Mutations in a nanobody modelled against a conserved protein from Sulfolobus acidocaldarius

An arginine stood out among the serines and aliphatic side chains of a largely helical site on the target, a conserved protein from Sulfolobus acidocaldarius. All structures were computed, and every effect on binding was judged from a prediction model's assessment of the interface rather than measured.

Target sequence: MSELLKPGERERNEIIAYIQVLLDYLNDFISKHRSELIKLGVMSRLLKNISFISMHKYSPEIYMGEYWDEIVSVMNTLKKDPQLEKEIVEMNDILEKISELRKSFLQ

Starting nanobody (VHH) sequence: QVKLEESGGGLVQAGGSLRLSCAASGSTSSILARGWFRQAPGKEREFVADIYLSLGTTYYADSVKGRFTIYRDNYKNTVYLQMNSLKPEDTAVYYCNALDDDDDKEYWGQGTQVTVSS

Predicted complex (target, then binder):
């Protein structure tokens, strides 16, 4: 019989699930928009952070600090590009959900 | 600082196969992704395939999914594009590409011609 989750463990497990969905979106997004992302100067930042998060997916305590902050920072930059704004809006719900779970998790 | 050299292009009949190679030399430790693009006469260069080196994940243009496969040999510092079921519309100069982590710097090879005859 599984043990009941301790405080913070539910948020941890939910972060992991939403991170997988986000990684799938981001992989498709960066492949579709490679040229524009390079012009905007954010492609290497995205790839580095996505790679780190994916490698450590099941240990959110490692990446929910600075690596997550960098993803959010890049997404805020991309919202300013009219060619990309629509697809960024599609990811907003996932980004906001992870950000809310992160607040509880990092306490 | 990174030099890319394509090979394996040529003339092939529709339905045939080719394997392109892209050998990398120089300071390659900071390369995040390697890929293939192509340019047909009078058209813009278009994306064909990428491999993200840390993850090993791959992505393909819709026009080549199921027919083309990108893969790597880290021992030789080489990325391959296996092209199967070739069509005349695949005729193009194929360029390999590398994305550096330094300010999104890109490196390009000189290209290799692929010609698919009917």
């Amino acid at each position: 019989m599984s043990e009941l989750l301790k405080p913070g463990e539910r948020e941890r497990n939910e972060i992991i699930a939403y991170i997988q969905v986000l990684l799938d979106y981001l992989n498709d997004f960066i492949s579709k928009h490679r040229s524009e992302l390079i012009k905007l100067g954010v492609m290497s930042r995205l790839l580095k952070n996505i790679s780190f998060i994916s490698m450590h997916k099941y240990s959110p305590e490692i990446y929910m600090g600075e690596y997550w902050d960098e993803i959010v920072s890049v997404m805020n930059t991309l919202k300013k590009d009219p060619q990309l704004e629509k697809e960024i809006v599609e990811m907003n719900d996932i980004l906001e959900k992870i950000s809310e779970l992160r607040k509880s998790f990092l306490q | 600082q990174v030099k890319l050299e394509e090979s394996g292009g040529g003339l092939v009949q529709a339905g045939g196969s080719l394997r392109l190679s892209c050998a990398a030399s120089g300071s390659t430790s900071s390369i995040l992704a390697r890929g293939w693009f192509r340019q047909a006469p009078g058209k813009e260069r278009e994306f064909v395939a990428d491999i993200y080196l840390s993850l090993g994940t791959t992505y393909y243009a819709d026009s080549v999914k199921g027919r083309f496969t990108i893969y790597r040999d880290n021992y030789k510092n080489t990325v391959y594009l296996q092209m199967n079921s070739l069509k005349p519309e695949d005729t193009a100069v194929y360029y390999c590409n590398a994305l550096d982590d330094d300010d999104d710097k890109e490196y390009w090879g000189q290209g290799t011609q692929v010609t698919v005859s009917s």

Residues were numbered sequentially along each chain, not by an antibody scheme. Every mutation was made in the nanobody, on the best design so far, called the parent sequence. The model could not confidently place the starting design on the target.

Trial 1 introduced D104P in CDR3, and predicted affinity was lower. Proline removes a charge and restricts the backbone, but neither design had a reliable pose from which to infer a cause.

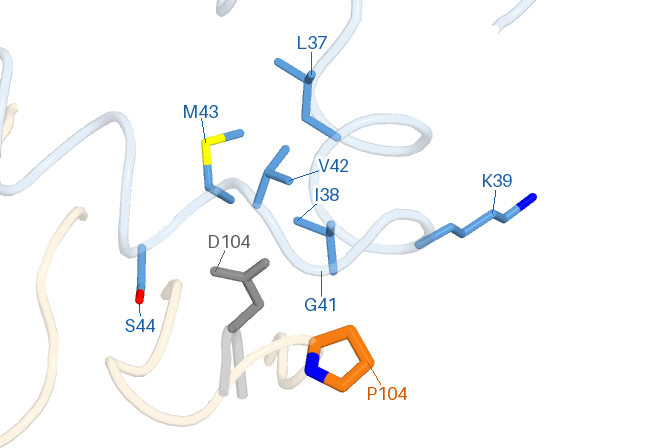
D104P near target residues G41 to S44, with the old side chain gray, the new one orange and the target's residues blue. The close-ups each come from a single predicted structure, whose polar contacts are dashed; the text follows the consensus of the predictions, so the two can differ.

Trial 2 combined D50R and Y52W in CDR2 and underperformed in silico. Docking remained uncertain, so contacts could implicate neither the charge reversal nor the larger ring.

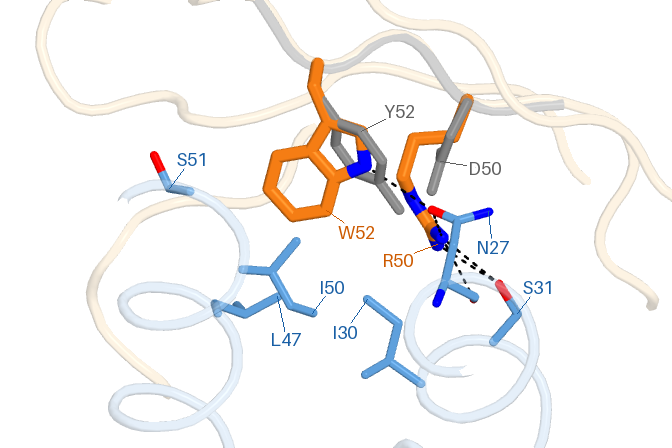
D50R and Y52W near target I30, L47 and S51, with the old binder laid onto the new pose.

In trial 3, S54Y and Y59F in CDR2 left predicted affinity about the same. With the nanobody still lacking a settled position, this said little about either residue.

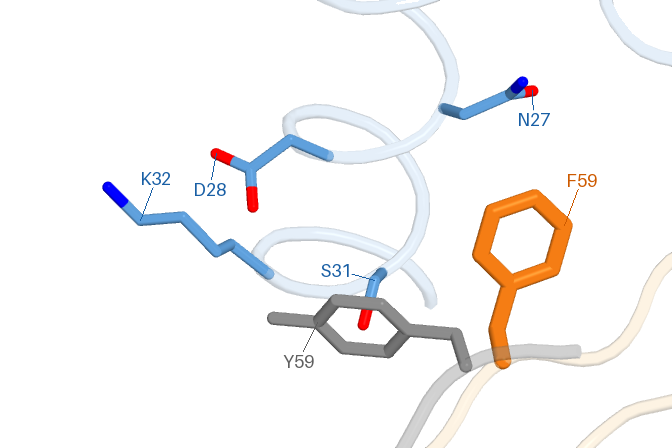
Y59F near target N27, D28, S31 and K32.

Trial 4 paired S29D in CDR1 with S54E in CDR2, and the predicted effect was positive. A confident pose emerged, in which E54 lay against target S51 and M55, while D29 made no lasting contact. This suggested the glutamate as the more direct contributor, although the two were not separated. Both entered the parent sequence.

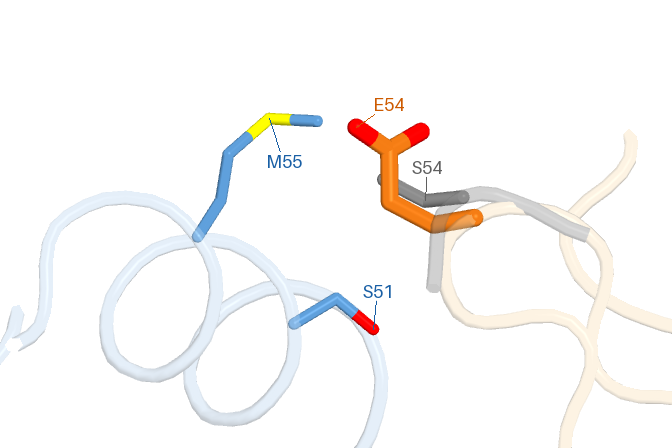
S54E with target S51 and M55.

With A33L in CDR1 and E106Q in CDR3, trial 5 outperformed the parent sequence in silico. A33 had only grazed target R34 and L47, whereas leucine packed against target M43 and L47, plausibly filling a hydrophobic gap. Q106 stayed against target I38 but gave up the glutamate's salt bridge to target R34. Nanobody Y52 shifted from target I30 toward L47 and S51, and nanobody Y59 picked up I30. Both mutations were carried forward, with the credit undivided.

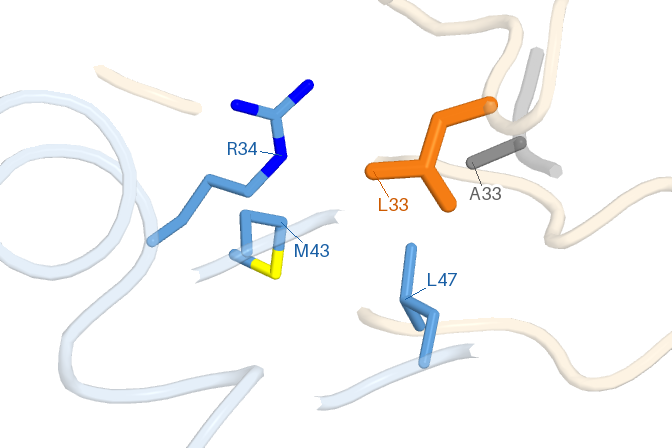
A33L with target R34, M43 and L47.

Trial 6, E54G, was far less likely to bind, by the model. The glutamate had only brushed target S51 and M55 in this parent sequence, and glycine made no steady contact. Nanobody L32 moved from target L47 to K48, and nanobody Y59 lost its hydrogen bond to target N27. Lost charge or added loop flexibility may have unsettled the wider interface.

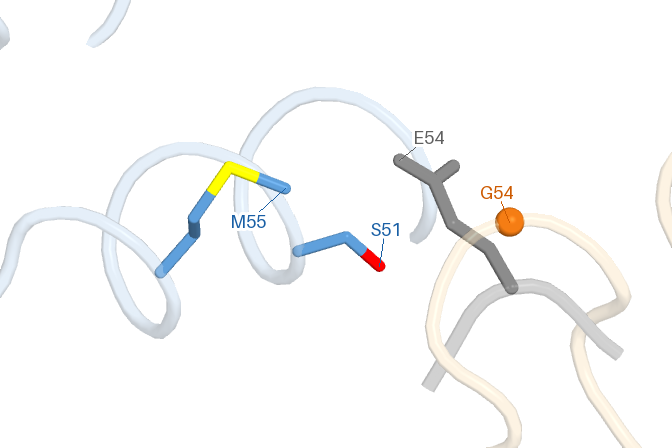
E54G with target S51 and M55.

Y52F in trial 7 gave higher predicted affinity. The tyrosine had hydrogen-bonded to target S51 and the backbone of target L47, and phenylalanine lost those bonds while still packing against both residues. The ring therefore seemed to be the useful part, and the hydroxyl may not have repaid the cost of shedding water. F52 joined the parent sequence, in which E54 now hydrogen-bonded to target S51.

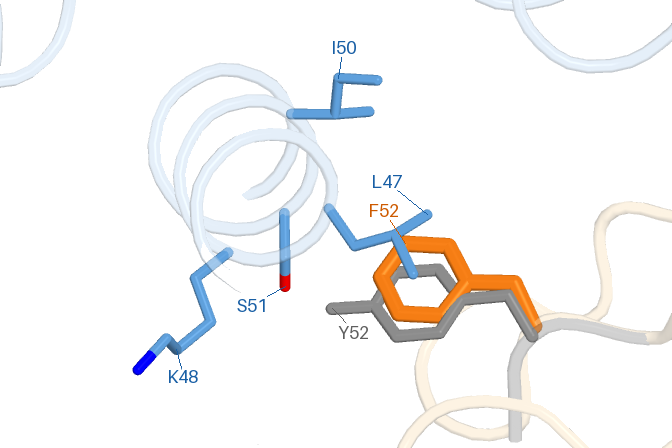
Y52F with target L47, K48, I50 and S51.

Trial 8 tested E54H, which was markedly inferior by the score. Histidine kept the hydrogen bond to target S51 and added packing there, so local contacts did not explain the result. Farther away, nanobody N97 lost its hydrogen bond to target R34 and nanobody L99 left target I38, suggesting a small shift in pose.

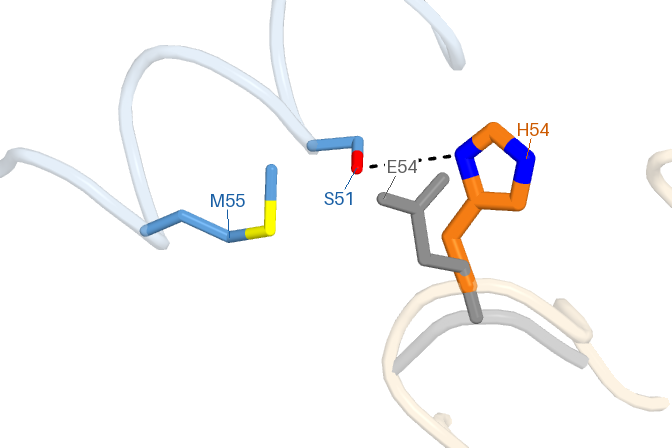
E54H with target S51 and M55.

For L32Y and F52E, in CDR1 and CDR2, the predicted effect in trial 9 was strongly negative. Y32 preserved the leucine's packing against target S44 and L47 and added a hydrogen bond to the S44 backbone. E52 lost the ring's contacts with target L47 and S51, and the hydrogen bonds from nanobody E54 and Y59 also disappeared. Replacing a ring with a charge beside a leucine was the likelier cause, but it was not tested alone.

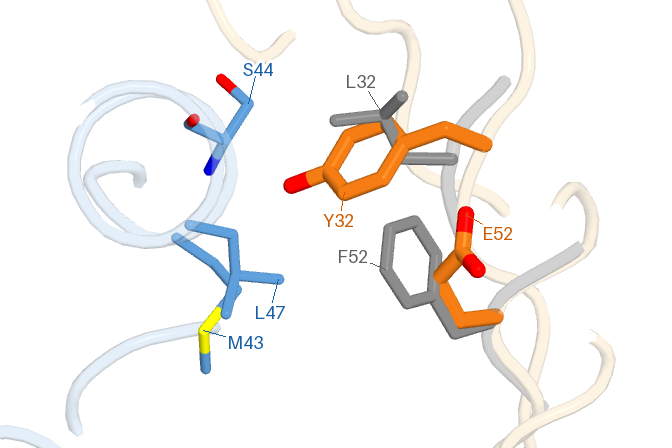
L32Y and F52E near target M43, S44 and L47, with the old binder laid onto the new pose.

Trial 10 combined Y59N in CDR2 with L99F in CDR3, and predicted affinity was much lower. Y59 had hydrogen-bonded to target N27 and packed along N27, I30 and S31, but the shorter asparagine reached only S31. F99 extended the leucine's contacts with target I38 and M43 to S44 and L47, and nanobody D101 gained a salt bridge to target K48. However, nanobody F47 and D50 no longer packed against target R34. The new contacts apparently did not offset the losses, and either mutation could have been responsible.

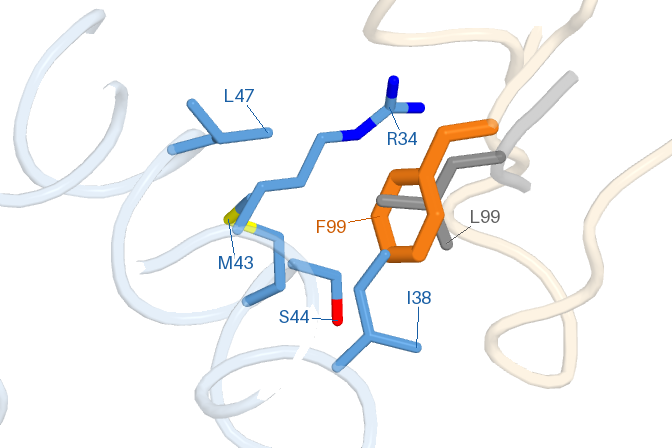
L99F with target R34, I38, M43, S44 and L47.

E54K, in trial 11, underperformed by a wide margin in silico. Lysine lost the hydrogen bond to target S51 and made only glancing contact with it. Together with glycine and histidine, this suggested a preference for an acidic side chain, although no salt bridge accounted for it.

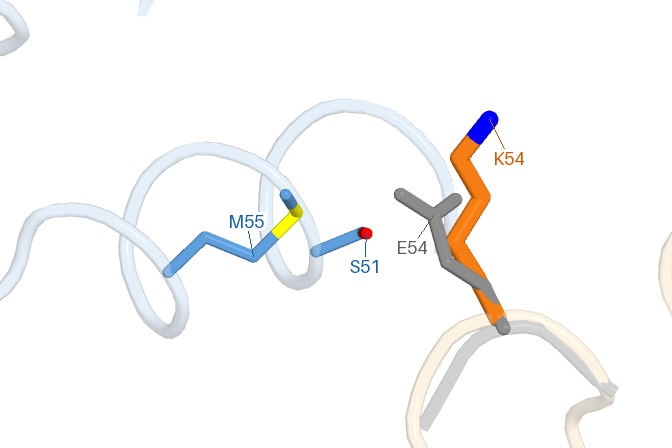
E54K with target S51 and M55.

Trial 12 made L33S, which was inferior by the score. Serine exchanged packing against target M43 and L47 for a hydrogen bond to target R34. That bond seemed a poor substitute for covering the two nonpolar side chains.

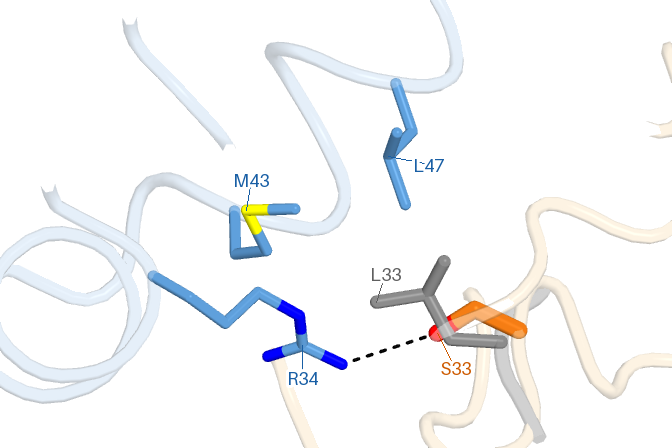
L33S with target R34, M43 and L47.

After D50I in trial 13, the nanobody was much less likely to bind, by the model. The aspartate had lain against target R34 and formed a salt bridge with it, and with isoleucine no reliable pose remained. The arginine probably needed a countercharge at this spot.

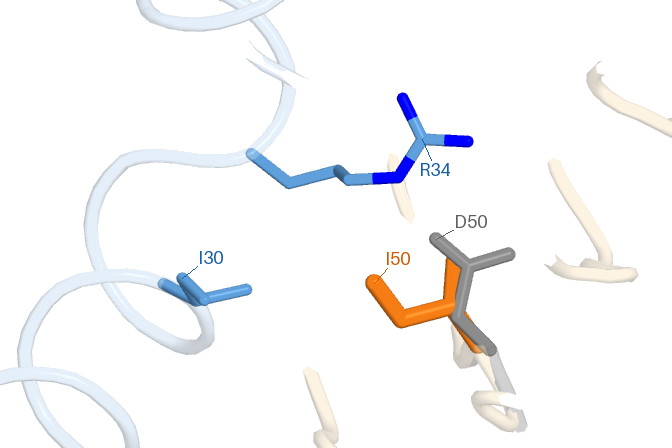
D50I near target I30 and R34, with the variant laid onto the earlier design's pose.

Trial 14 introduced L33Y, and predicted affinity was far lower. The leucine's fit against target M43 and L47 gave way to uncertain docking. Considered alongside serine, this suggested a space suited to a medium aliphatic side chain and too tight for a rigid ring.

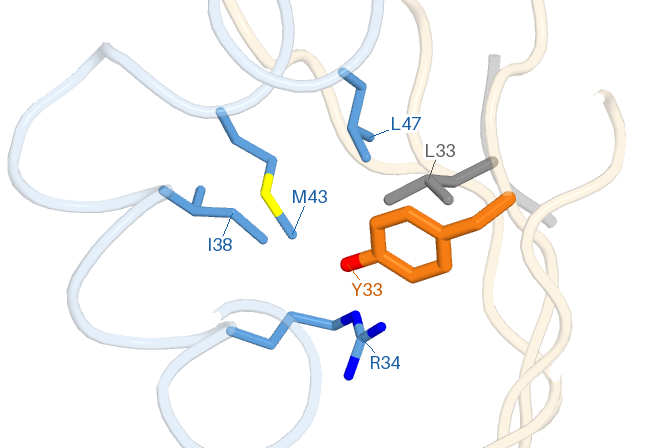
L33Y with target R34, I38, M43 and L47.

In trial 15, Y59H with D104S had a large negative predicted effect. Of the tyrosine's three target partners, histidine retained only I30. D104 had packed against target G41 and M43 and hydrogen-bonded to S44 and the backbone of V42, M43 and S44, all of which serine lost. A carboxylate is well suited to accepting bonds from backbone amides, but the pairing obscured how much this loss mattered.

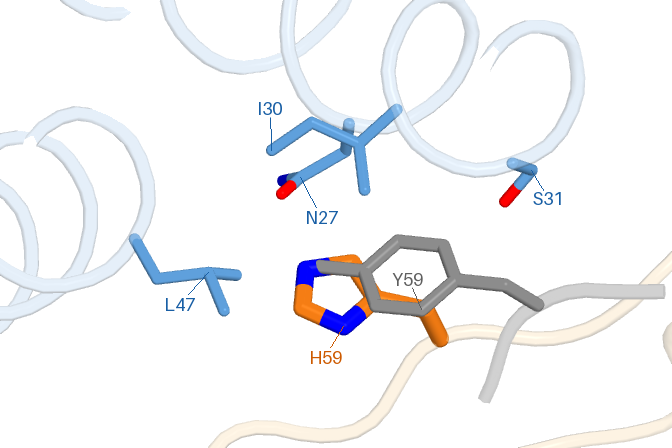
Y59H with target N27, I30, S31 and L47.

Trial 16 restored two starting residues through E54S and Q106E and was greatly inferior by the score. Serine still hydrogen-bonded to target S51. E106 packed against target I38, which glutamine had only skimmed, but did not recover its salt bridge to target R34. Nanobody Y59 also lost packing against target N27. The result fitted a preference for glutamate at position 54, although Q106E may have contributed.

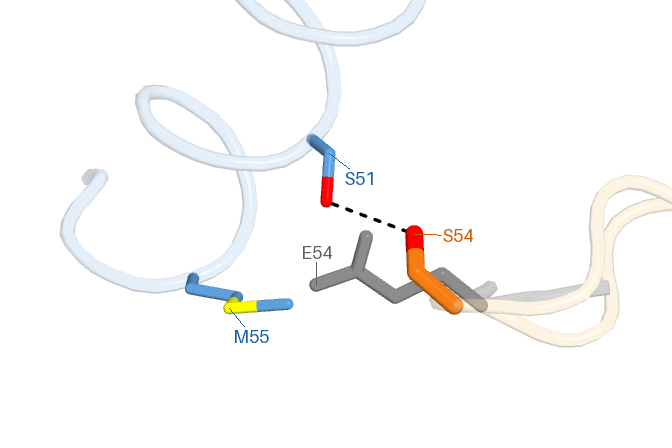
E54S with target S51 and M55.

Y59H alone, in trial 17, substantially underperformed in silico. Histidine touched only target S31, losing the hydrogen bond to N27 and the packing against N27 and I30, probably because it was too short to span them. This mutation could thus account for a large drop without D104S.

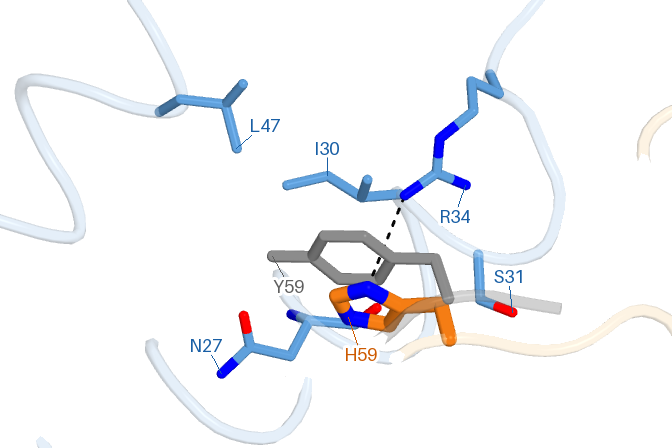
Y59H with target N27, I30, S31, R34 and L47.

The best design overall came from trial 7 and carried S29D, A33L, Y52F, S54E and E106Q. Its predicted affinity was much higher than that of the starting design, although the modelled interface was only moderately confident.

Final nanobody sequence: QVKLEESGGGLVQAGGSLRLSCAASGSTDSILLRGWFRQAPGKEREFVADIFLELGTTYYADSVKGRFTIYRDNYKNTVYLQMNSLKPEDTAVYYCNALDDDDDKQYWGQGTQVTVSS

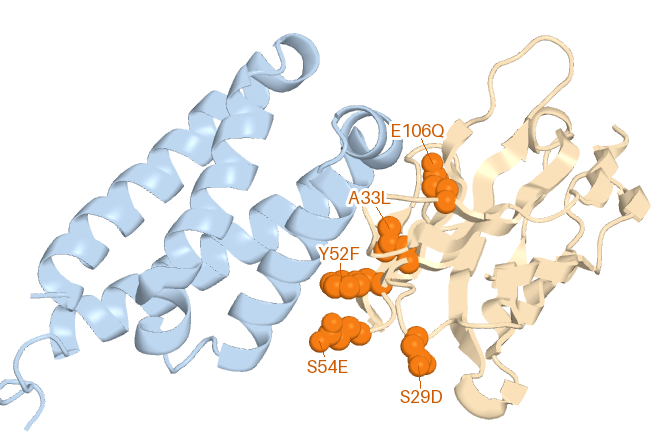
The final complex, with the target pale blue, the binder pale orange and side chains that differ from the start as orange spheres.

Against this target, the predictions favored a binder that enclosed R34 and covered the neighboring hydrophobic surface. Nanobody D50 supplied the arginine's countercharge, supported by a hydrogen bond from N97 and packing from framework residues F37 and F47. The surface around target M43 and L47 suited a leucine at nanobody position 33 and a phenylalanine at 52, flanked by nanobody L32 and L99. Tyrosine was preferred at position 59, spanning target N27, I30 and S31, and glutamate at 54, beside target S51. Nanobody D104 engaged the target backbone from V42 to S44, although its value in that pose was not isolated.

The predictions argued against removing the acid at nanobody position 50 or 54, placing a small polar residue or a bulky ring at 33, restoring the hydroxyl at 52, and shortening the side chain at 59. Additional hydrogen bonds were not favored for their own sake, particularly where they displaced nonpolar packing.